Nanobody changes against an archaeal HTH dtxR-type domain-containing protein

Target sequence: MKKETSRLEDYLEAIYRLSHDKGYASTVDLSDMLQVKPPTVSTMVGNLAKKGYLVHEPYRGMKLTEKGEKVARSVISRHGIISEFLSLIGVEEVTAHQDTEGIEHYIQPITVHKIAKLVEFLRKNPKQMKAIRDYIEG

Starting nanobody, numbered sequentially like the target: QVQLVESGGGLVQPGGRLRLSCAASGFEFGIYSMQWYRQSPGTERELVAAITSLFGITDYGDSVKGRFTISRDNAKTTVYLEMNSLKPEDTATYYCSARGRISRYWGRGTQVTVSS

In silico complex, binder last:
């Protein structure tokens, strides 16, 4: 079950990606990307605007504020680090993606930071990486 | 617009080698993990190789481990698959894929045929 806070982050990332992929983000695009009905999208967008995460631009849809963009970038970074960790320890691509989605909204920044350090160490140390992977697969 | 364009497929004899390329455009390549999938008629699409966006951690399907190598060039927004020691069972359409946190893109595929 997806939590309300994870919905907020999903919207901000979706707006971020649509803005970079096609130059603007619309309610229809969000509805399609997030698989959420348009009235629900409109309600959430309104709430995000009230909280200062985005603004509506006439005839161009919506645009993230710096506050909104910061959250979107943080969510993308956190996802990447957790996904890298799962891949490093041998979790296959599909499962790694699914489990990352299940973890990322509940994990604290300090935990993500420690995981990032561990992944970086193992990437730089192939013998230790191999030993760990051999043990896990063994 | 998002595009993933595979190239480098073809007909090759058993034991041969090929290099596939996938040129990407229309999205922020450096934050997407990249994959190669393959599919033979009558089968499910299966993962061949994957490479993560941040540290380039690679993973391979059991049947290709040790023979295939995935790599990426973020400056050229291109992902590669080096295929060595090719076998008839490697015959398939090979698809490039990009996975972000909330989005997934696919190429149209390139045919690889290894004569028995």
């Amino acid at each position: 079950m997806k939590k309300e806070t994870s919905r907020l982050e999903d919207y901000l990332e979706a707006i971020y990606r649509l803005s970079h992929d096609k130059g603007y983000a619309s309610t229809v695009d969000l509805s399609d990307m997030l698989q959420v009905k348009p009235p629900t999208v409109s309600t959430m967008v309104g709430n995000l605007a009230k909280k200062g995460y985005l603004v509506h631009e006439p005839y161009r849809g919506m645009k993230l504020t710096e506050k909104g963009e910061k959250v979107a970038r943080s969510v993308i970074s956190r996802h990447g680090i957790i996904s890298e960790f799962l891949s490093l320890i041998g979790v296959e691509e599909v499962t790694a993606h699914q489990d990352t989605e299940g973890i990322e909204h509940y994990i604290q920044p300090i935990t993500v930071h420690k995981i990032a350090k561990l992944v970086e160490f193992l990437r730089k140390n192939p013998k230790q990486m191999k030993a760990i992977r051999d043990y896990i697969e063994g | 617009q998002v595009q993933l364009v595979e190239s480098g497929g073809g007909l090759v004899q058993p034991g041969g080698r090929l290099r596939l390329s996938c040129a990407a455009s229309g999205f922020e390549f450096g934050i997407y993990s990249m994959q190669w999938y393959r599919q033979s008629p009558g089968t499910e699409r299966e993962l061949v190789a994957a490479i993560t966006s941040l540290f380039g951690i690679t993973d391979y399907g059991d049947s290709v481990k040790g023979r295939f190598t995935i790599s990426r060039d973020n400056a050229k927004t291109t992902v590669y698959l080096e295929m060595n020691s090719l076998k008839p069972e490697d015959t398939a359409t090979y698809y490039c894929s990009a996975r972000g946190r909330i989005s997934r893109y696919w190429g149209r595929g390139t045919q690889v045929t290894v004569s028995s």

All structures and binding effects described here are inferred by computation, and none has been measured.

1. Should F55Y be made in CDR2 of the starting nanobody, recognition of the target is predicted to improve. Either ring lies against target E84, V119 and R123, with a backbone hydrogen bond to E84. The mutant gives up packing of Y55 on target E120 and of binder R101 on target D10, so the contacts do not explain the gain. It becomes the template, the design on which further changes are made.

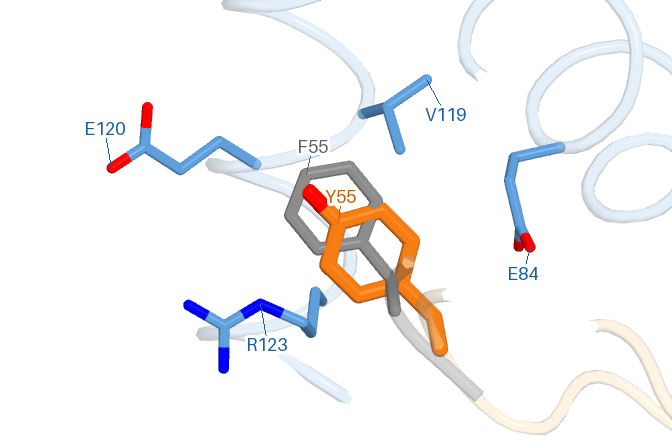
F55Y beside target E84, V119, E120 and R123, with the old side chain gray, the new one orange and target residues blue. In every panel, a dashed line is a polar contact in that particular model; the description keeps to bonds found in a majority of the models.

2. The binder bearing R99I in CDR3 is predicted to stick far less well than the template. R99 forms a salt bridge with target E93 and rests against E93 and H97, whereas the mutant has no reliable placement. Isoleucine is shorter and uncharged, so losing the charge pair is the likely cause. R99 stays.

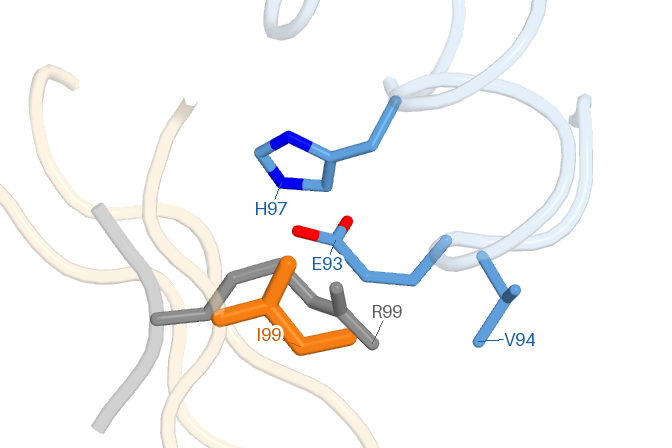
R99I with target E93, V94 and H97.

3. Together, T52Y and L54I in CDR2 improve predicted affinity. T52 hydrogen-bonds to target E84, while Y52 trades that bond for packing along helical S83, E84 and S87. I54 keeps its backbone bond to E84, and its packing shifts from target G80 and E84 to S77, G80 and I81. Binder G56 adds another backbone bond to E84. Broader coverage of the helix may be the benefit, though neither change is isolated. Both enter the template.

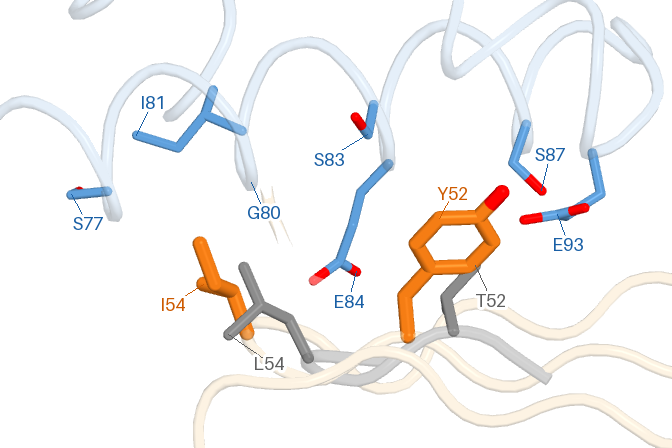
T52Y and L54I with target S77, G80, I81, S83, E84 and S87.

4. My guess from the modelling is that E28L, Y55F and S103D together strengthen binding. In CDR1, L28 packs against target Y16 and H20, giving up the hydrogen bonds E28 makes to Y16 and D21. The restored F55 keeps backbone bonds to target E84 and R123, and its ring touches A116 in place of R123. In CDR3, S103 only grazes target R17, but D103 forms a salt bridge with it. That charge pair is a plausible contributor, although the credit cannot be divided. All three carry forward.

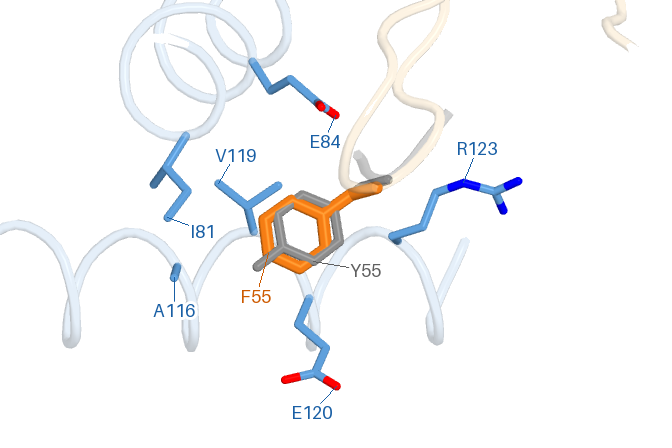
Y55F with target E84, A116, V119, E120 and R123.

5. Should L28I be made, predicted recognition continues essentially unaltered. Isoleucine keeps leucine's contacts with target Y16 and H20 and also touches R17. This CDR1 position seems indifferent to where the side chain branches, and the template keeps L28.

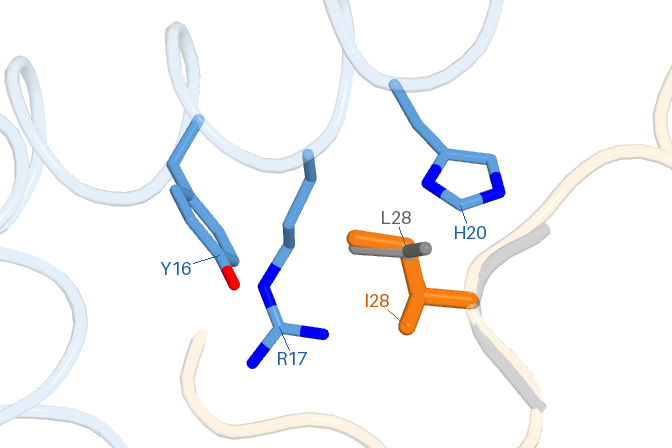
L28I with target Y16, R17 and H20.

6. The binder bearing Q35R and G100Y is expected to stick about as well as the template. At the end of CDR1, R35 turns simple packing on target E93 into a salt bridge. In CDR3, where glycine makes little contact, Y100 hydrogen-bonds to target E13 and packs on E13, R17 and H79. However, framework Y37 and L47 lose their contacts with E93, and binder R101 sits near the like charge of target R17. Gains and losses may cancel, and neither change is kept.

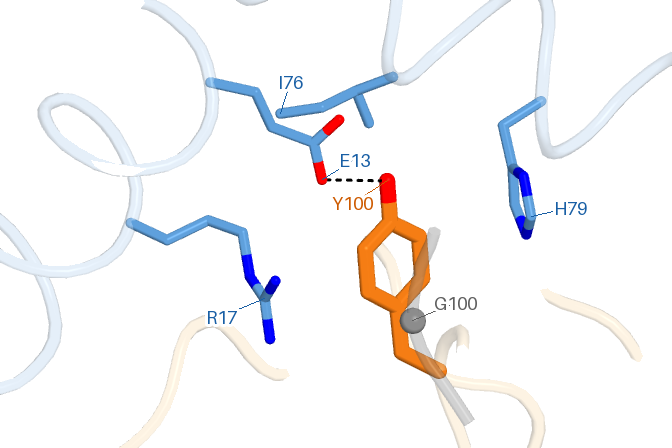
G100Y with target E13, R17, I76 and H79.

7. Combining F55P and I57M in CDR2 sharply weakens predicted affinity. In the template, both residues make backbone bonds to target E84 and pack on V119, with I57 also reaching L88 and R123. The mutant cannot be positioned with confidence. Proline removes both the aromatic ring and the backbone NH, making it the likelier culprit, but methionine may contribute. The template stands.

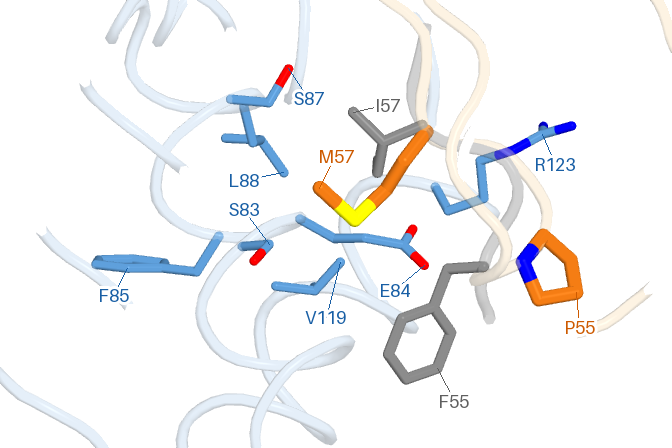
F55P and I57M laid onto the template's pose, with target E84, L88, V119 and R123.

8. My prediction is that F55K greatly weakens binding. F55 lies against target E84, A116, V119 and E120, and with lysine no dependable complex emerges. The two glutamates might seem to invite a positive charge, but target R123 is also close, and a flexible chain replaces a flat ring poorly. Since phenylalanine and tyrosine both suit this site, it probably favors an aromatic surface. F55 stays.

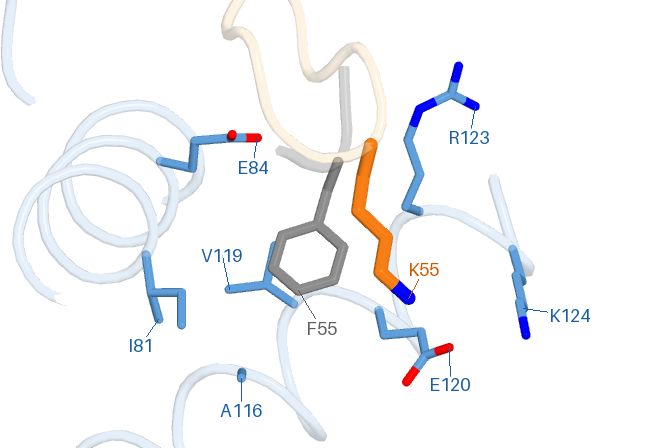
F55K laid onto the template's pose, with target E84, A116, V119, E120 and R123.

9. Should I31V and Y52R be made, predicted recognition deteriorates severely. The smaller V31 in CDR1 still touches target I76 but no longer R17. R52 keeps contact with target E84 and S87, loses S83 and forms no salt bridge despite the neighboring glutamate. Binder L47 also leaves target E93. Burying a charge without a partner could be costly, though these modest contact losses do not fully explain the drop. Both changes are discarded.

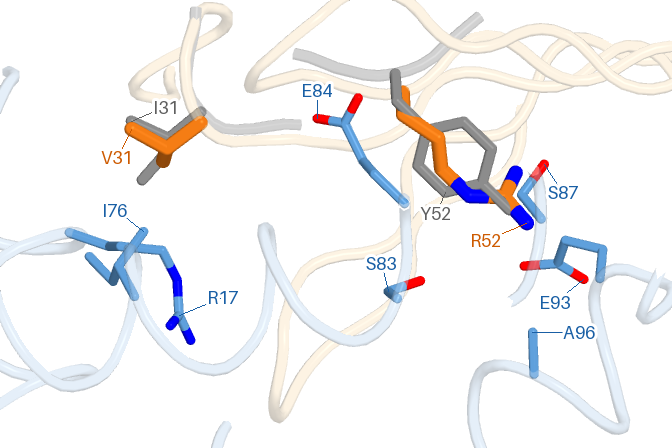
I31V and Y52R with target R17, I76, S83, E84 and S87.

10. The binder bearing G56L and I57L in CDR2 is predicted to stick less well than the template. Both positions lose their backbone bonds to target E84. L56 offers little contact in return, while L57 keeps isoleucine's packing and adds target M129. Glycine allows backbone angles that leucine resists, so the loop may be shifting away from its best fit around E84. The template is unchanged.

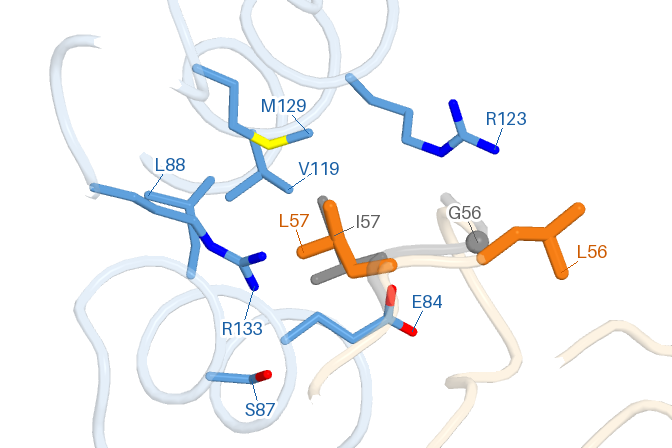
G56L and I57L with target E84, L88, V119, R123 and M129.

11. The change L28Q leaves predicted affinity about as it is. Where leucine packs on target Y16 and H20, glutamine only brushes these residues and R17. With leucine, isoleucine and glutamine performing alike, hydrophobic packing here appears to matter little. L28 remains.

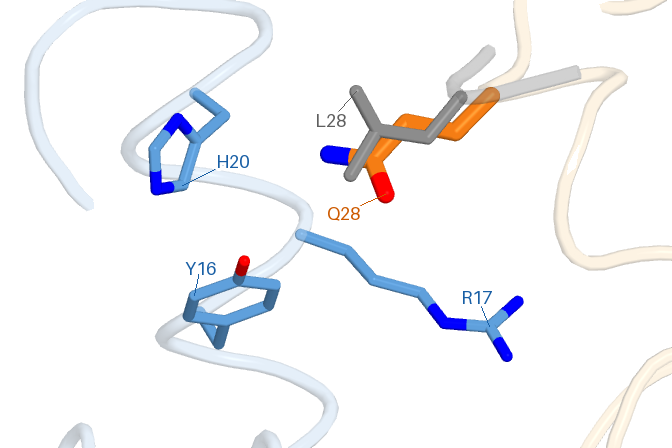
L28Q with target Y16, R17 and H20.

12. My expectation is that L28I, Y52S and I54G together weaken binding greatly. I28 touches target R17 and H20, and this change is neutral on its own, which points to the CDR2 pair. S52 hydrogen-bonds to target E84 but loses the ring's packing along S83, E84 and S87. G54 keeps its backbone bond but has no side chain to cover target S77, G80 and I81. Binder S53 also loses its bond to E84. One new hydrogen bond apparently cannot repay so much lost surface, and nothing carries forward.

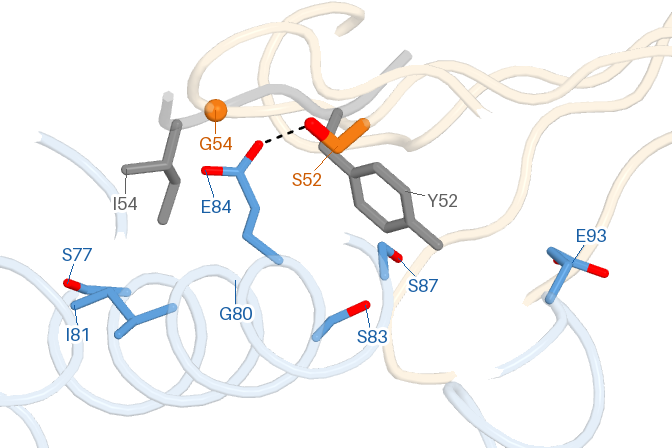
Y52S and I54G with target S77, G80, I81, S83, E84 and S87.

13. Should G56A and R101M be made, recognition is predicted to fall steeply. In CDR3, R101 forms salt bridges with target D10, E13 and E104 and packs against V75 and H79. Methionine has length but no charge to offer this acidic cluster, while alanine may disturb the backbone bond from G56 to target E84. The mutant's placement is uncertain and either change could be responsible, so the template keeps both original residues.

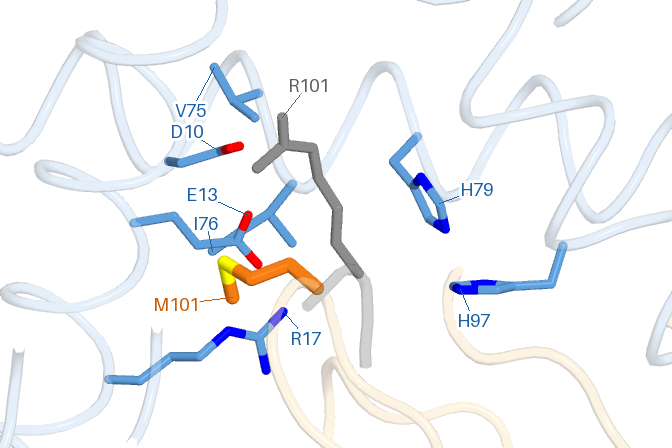
R101M laid onto the template's pose, with target D10, E13, V75 and H79.

14. The binder bearing Y52D, G56F and Y105W is expected to stick far less well than the template. It yields no trustworthy arrangement, so any explanation rests on the old contacts. D52 would replace a packing ring with a negative charge beside target E84, and F56 would add bulk where glycine bonds to that same residue. Y105 in CDR3 has no consistent target contact, making the CDR2 changes the stronger suspects. None is kept.

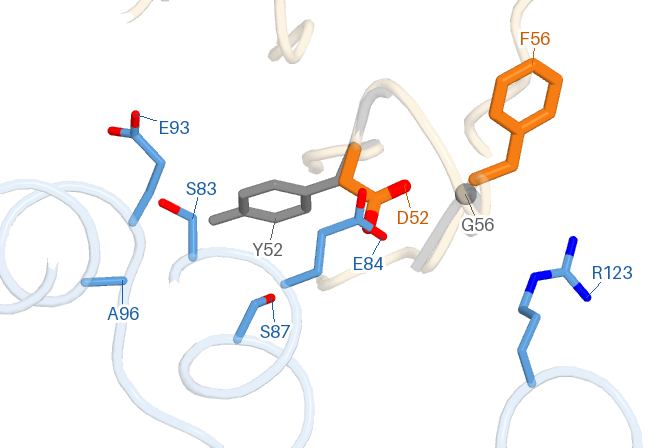
Y52D and G56F laid onto the template's pose, with target S83, E84, S87 and R123.

15. Pairing F55L with G100V lowers predicted affinity substantially. The modelling settles on no convincing complex. Leucine is hydrophobic but lacks the flat ring that F55 sets against target A116, V119 and E120. Valine adds a branched side chain to CDR3 near target R17 and H97. Tyrosine is tolerated at 100 in mutant 6, so bulk alone is an unlikely explanation, but the two changes cannot be separated. The template stays.

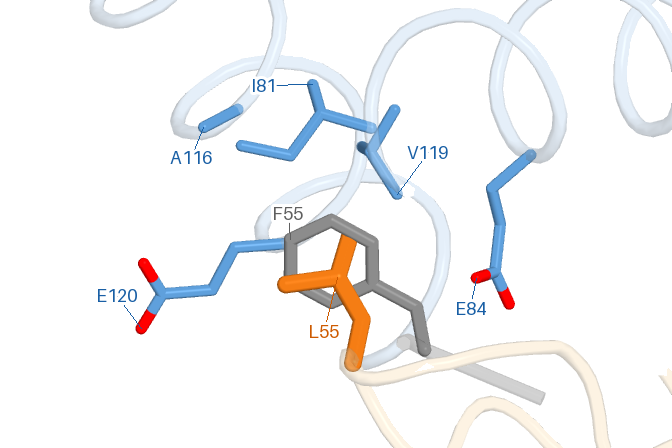
F55L with target I81, E84, A116, V119 and E120.

16. My reading of the predictions is that Y32Q, Y52R and I57L together make binding much weaker. In CDR1, Y32 hydrogen-bonds to and packs on target R17, whereas Q32 bonds to H79 and the backbone of I76. R52 bonds to target S83 and touches S87 and E93 but leaves E84. L57 retains target L88 and gains S87, while losing E84, V119 and R123. Binder I31 also loses its contacts as F27 moves onto target R17. This suggests a shifted fit whose new bonds do not compensate, and the mutant is set aside.

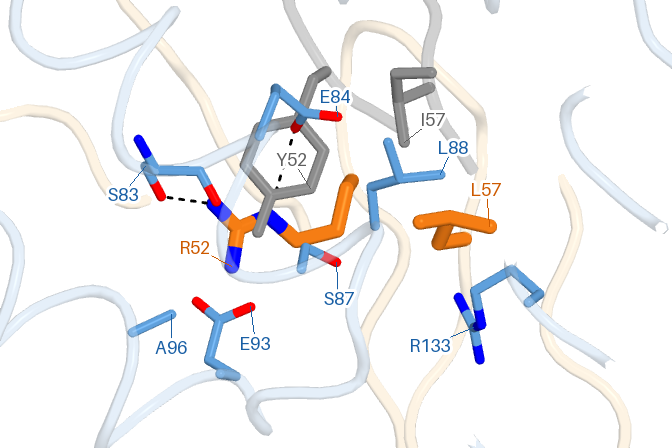
Y52R and I57L with target S83, E84, S87, L88 and E93.

17. Should F27L and I31T be made in CDR1, predicted recognition improves. Position 27 stays peripheral, grazing target D21 as phenylalanine and both H20 and D21 as leucine. T31 preserves packing on target I76 and replaces nonpolar contact with R17 by a hydrogen bond. Threonine's methyl and hydroxyl groups plausibly suit this mixed surface, although its effect is not isolated. Both changes enter the template.

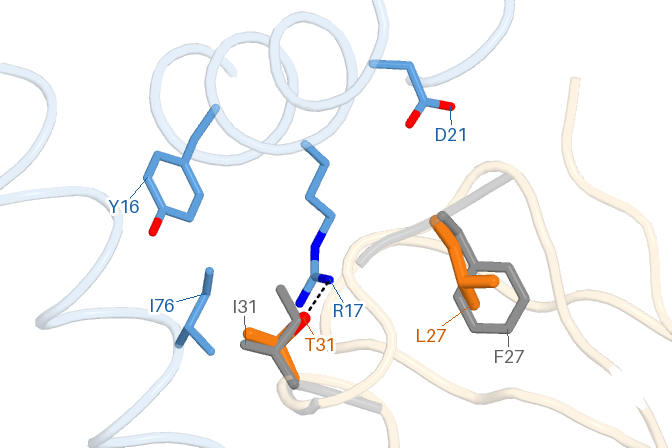
F27L and I31T with target Y16, R17, D21 and I76.

18. The binder bearing Y32Q and Y52L is predicted to stick far more weakly than the template. No reliable binding geometry is found. The changes remove two tyrosines, one bonded to target R17 and the other spread across S83, E84 and S87. Neither smaller replacement is likely to cover the same surface, though their shares of the loss are unknown. Both tyrosines stay.

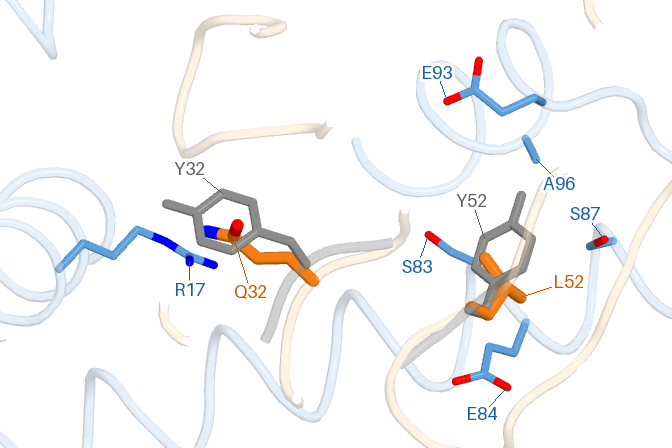
Y32Q and Y52L laid onto the template's pose, with target R17, S83, E84 and S87.

The best design overall is mutant 17, which differs from the start by F27L, E28L, I31T, T52Y, L54I and S103D. It is predicted to bind far better than the starting nanobody, and its interface is modelled with confidence.

Final sequence: QVQLVESGGGLVQPGGRLRLSCAASGLLFGTYSMQWYRQSPGTERELVAAIYSIFGITDYGDSVKGRFTISRDNAKTTVYLEMNSLKPEDTATYYCSARGRIDRYWGRGTQVTVSS

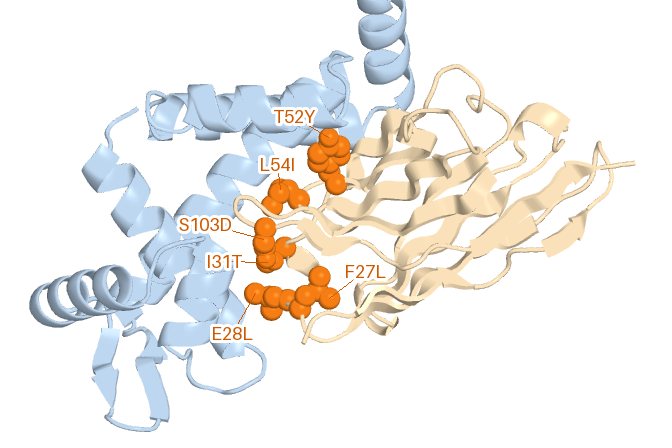
The final complex, with the target pale blue, the binder pale orange and side chains that differ from the start as orange spheres.

The predictions favor a CDR2 whose backbone, from S53 to I57, hydrogen-bonds to target E84. Around it they favor tyrosine at 52, isoleucines at 54 and 57, glycine at 56, and phenylalanine or tyrosine at 55 against target V119 and its neighbors. In CDR3 they favor arginines facing acidic target residues: R99 at E93, which binder Y37 and R104 also engage, and R101 at D10, E13 and E104. Target R17 is best met by polar partners, namely T31, Y32 and D103, while binder I102 covers target A14 and M33 nearby. Position 28 accepts leucine, isoleucine or glutamine.

The clearest changes to avoid are R99I and F55K, each predicted to be very damaging alone. Evidence from combined changes also argues against uncharging R101, replacing Y32 or Y52, stripping the side chain from 54, putting proline or leucine at 55, or adding a side chain at 56. Extra contacts alone do not guarantee a predicted gain, especially when they displace existing ones.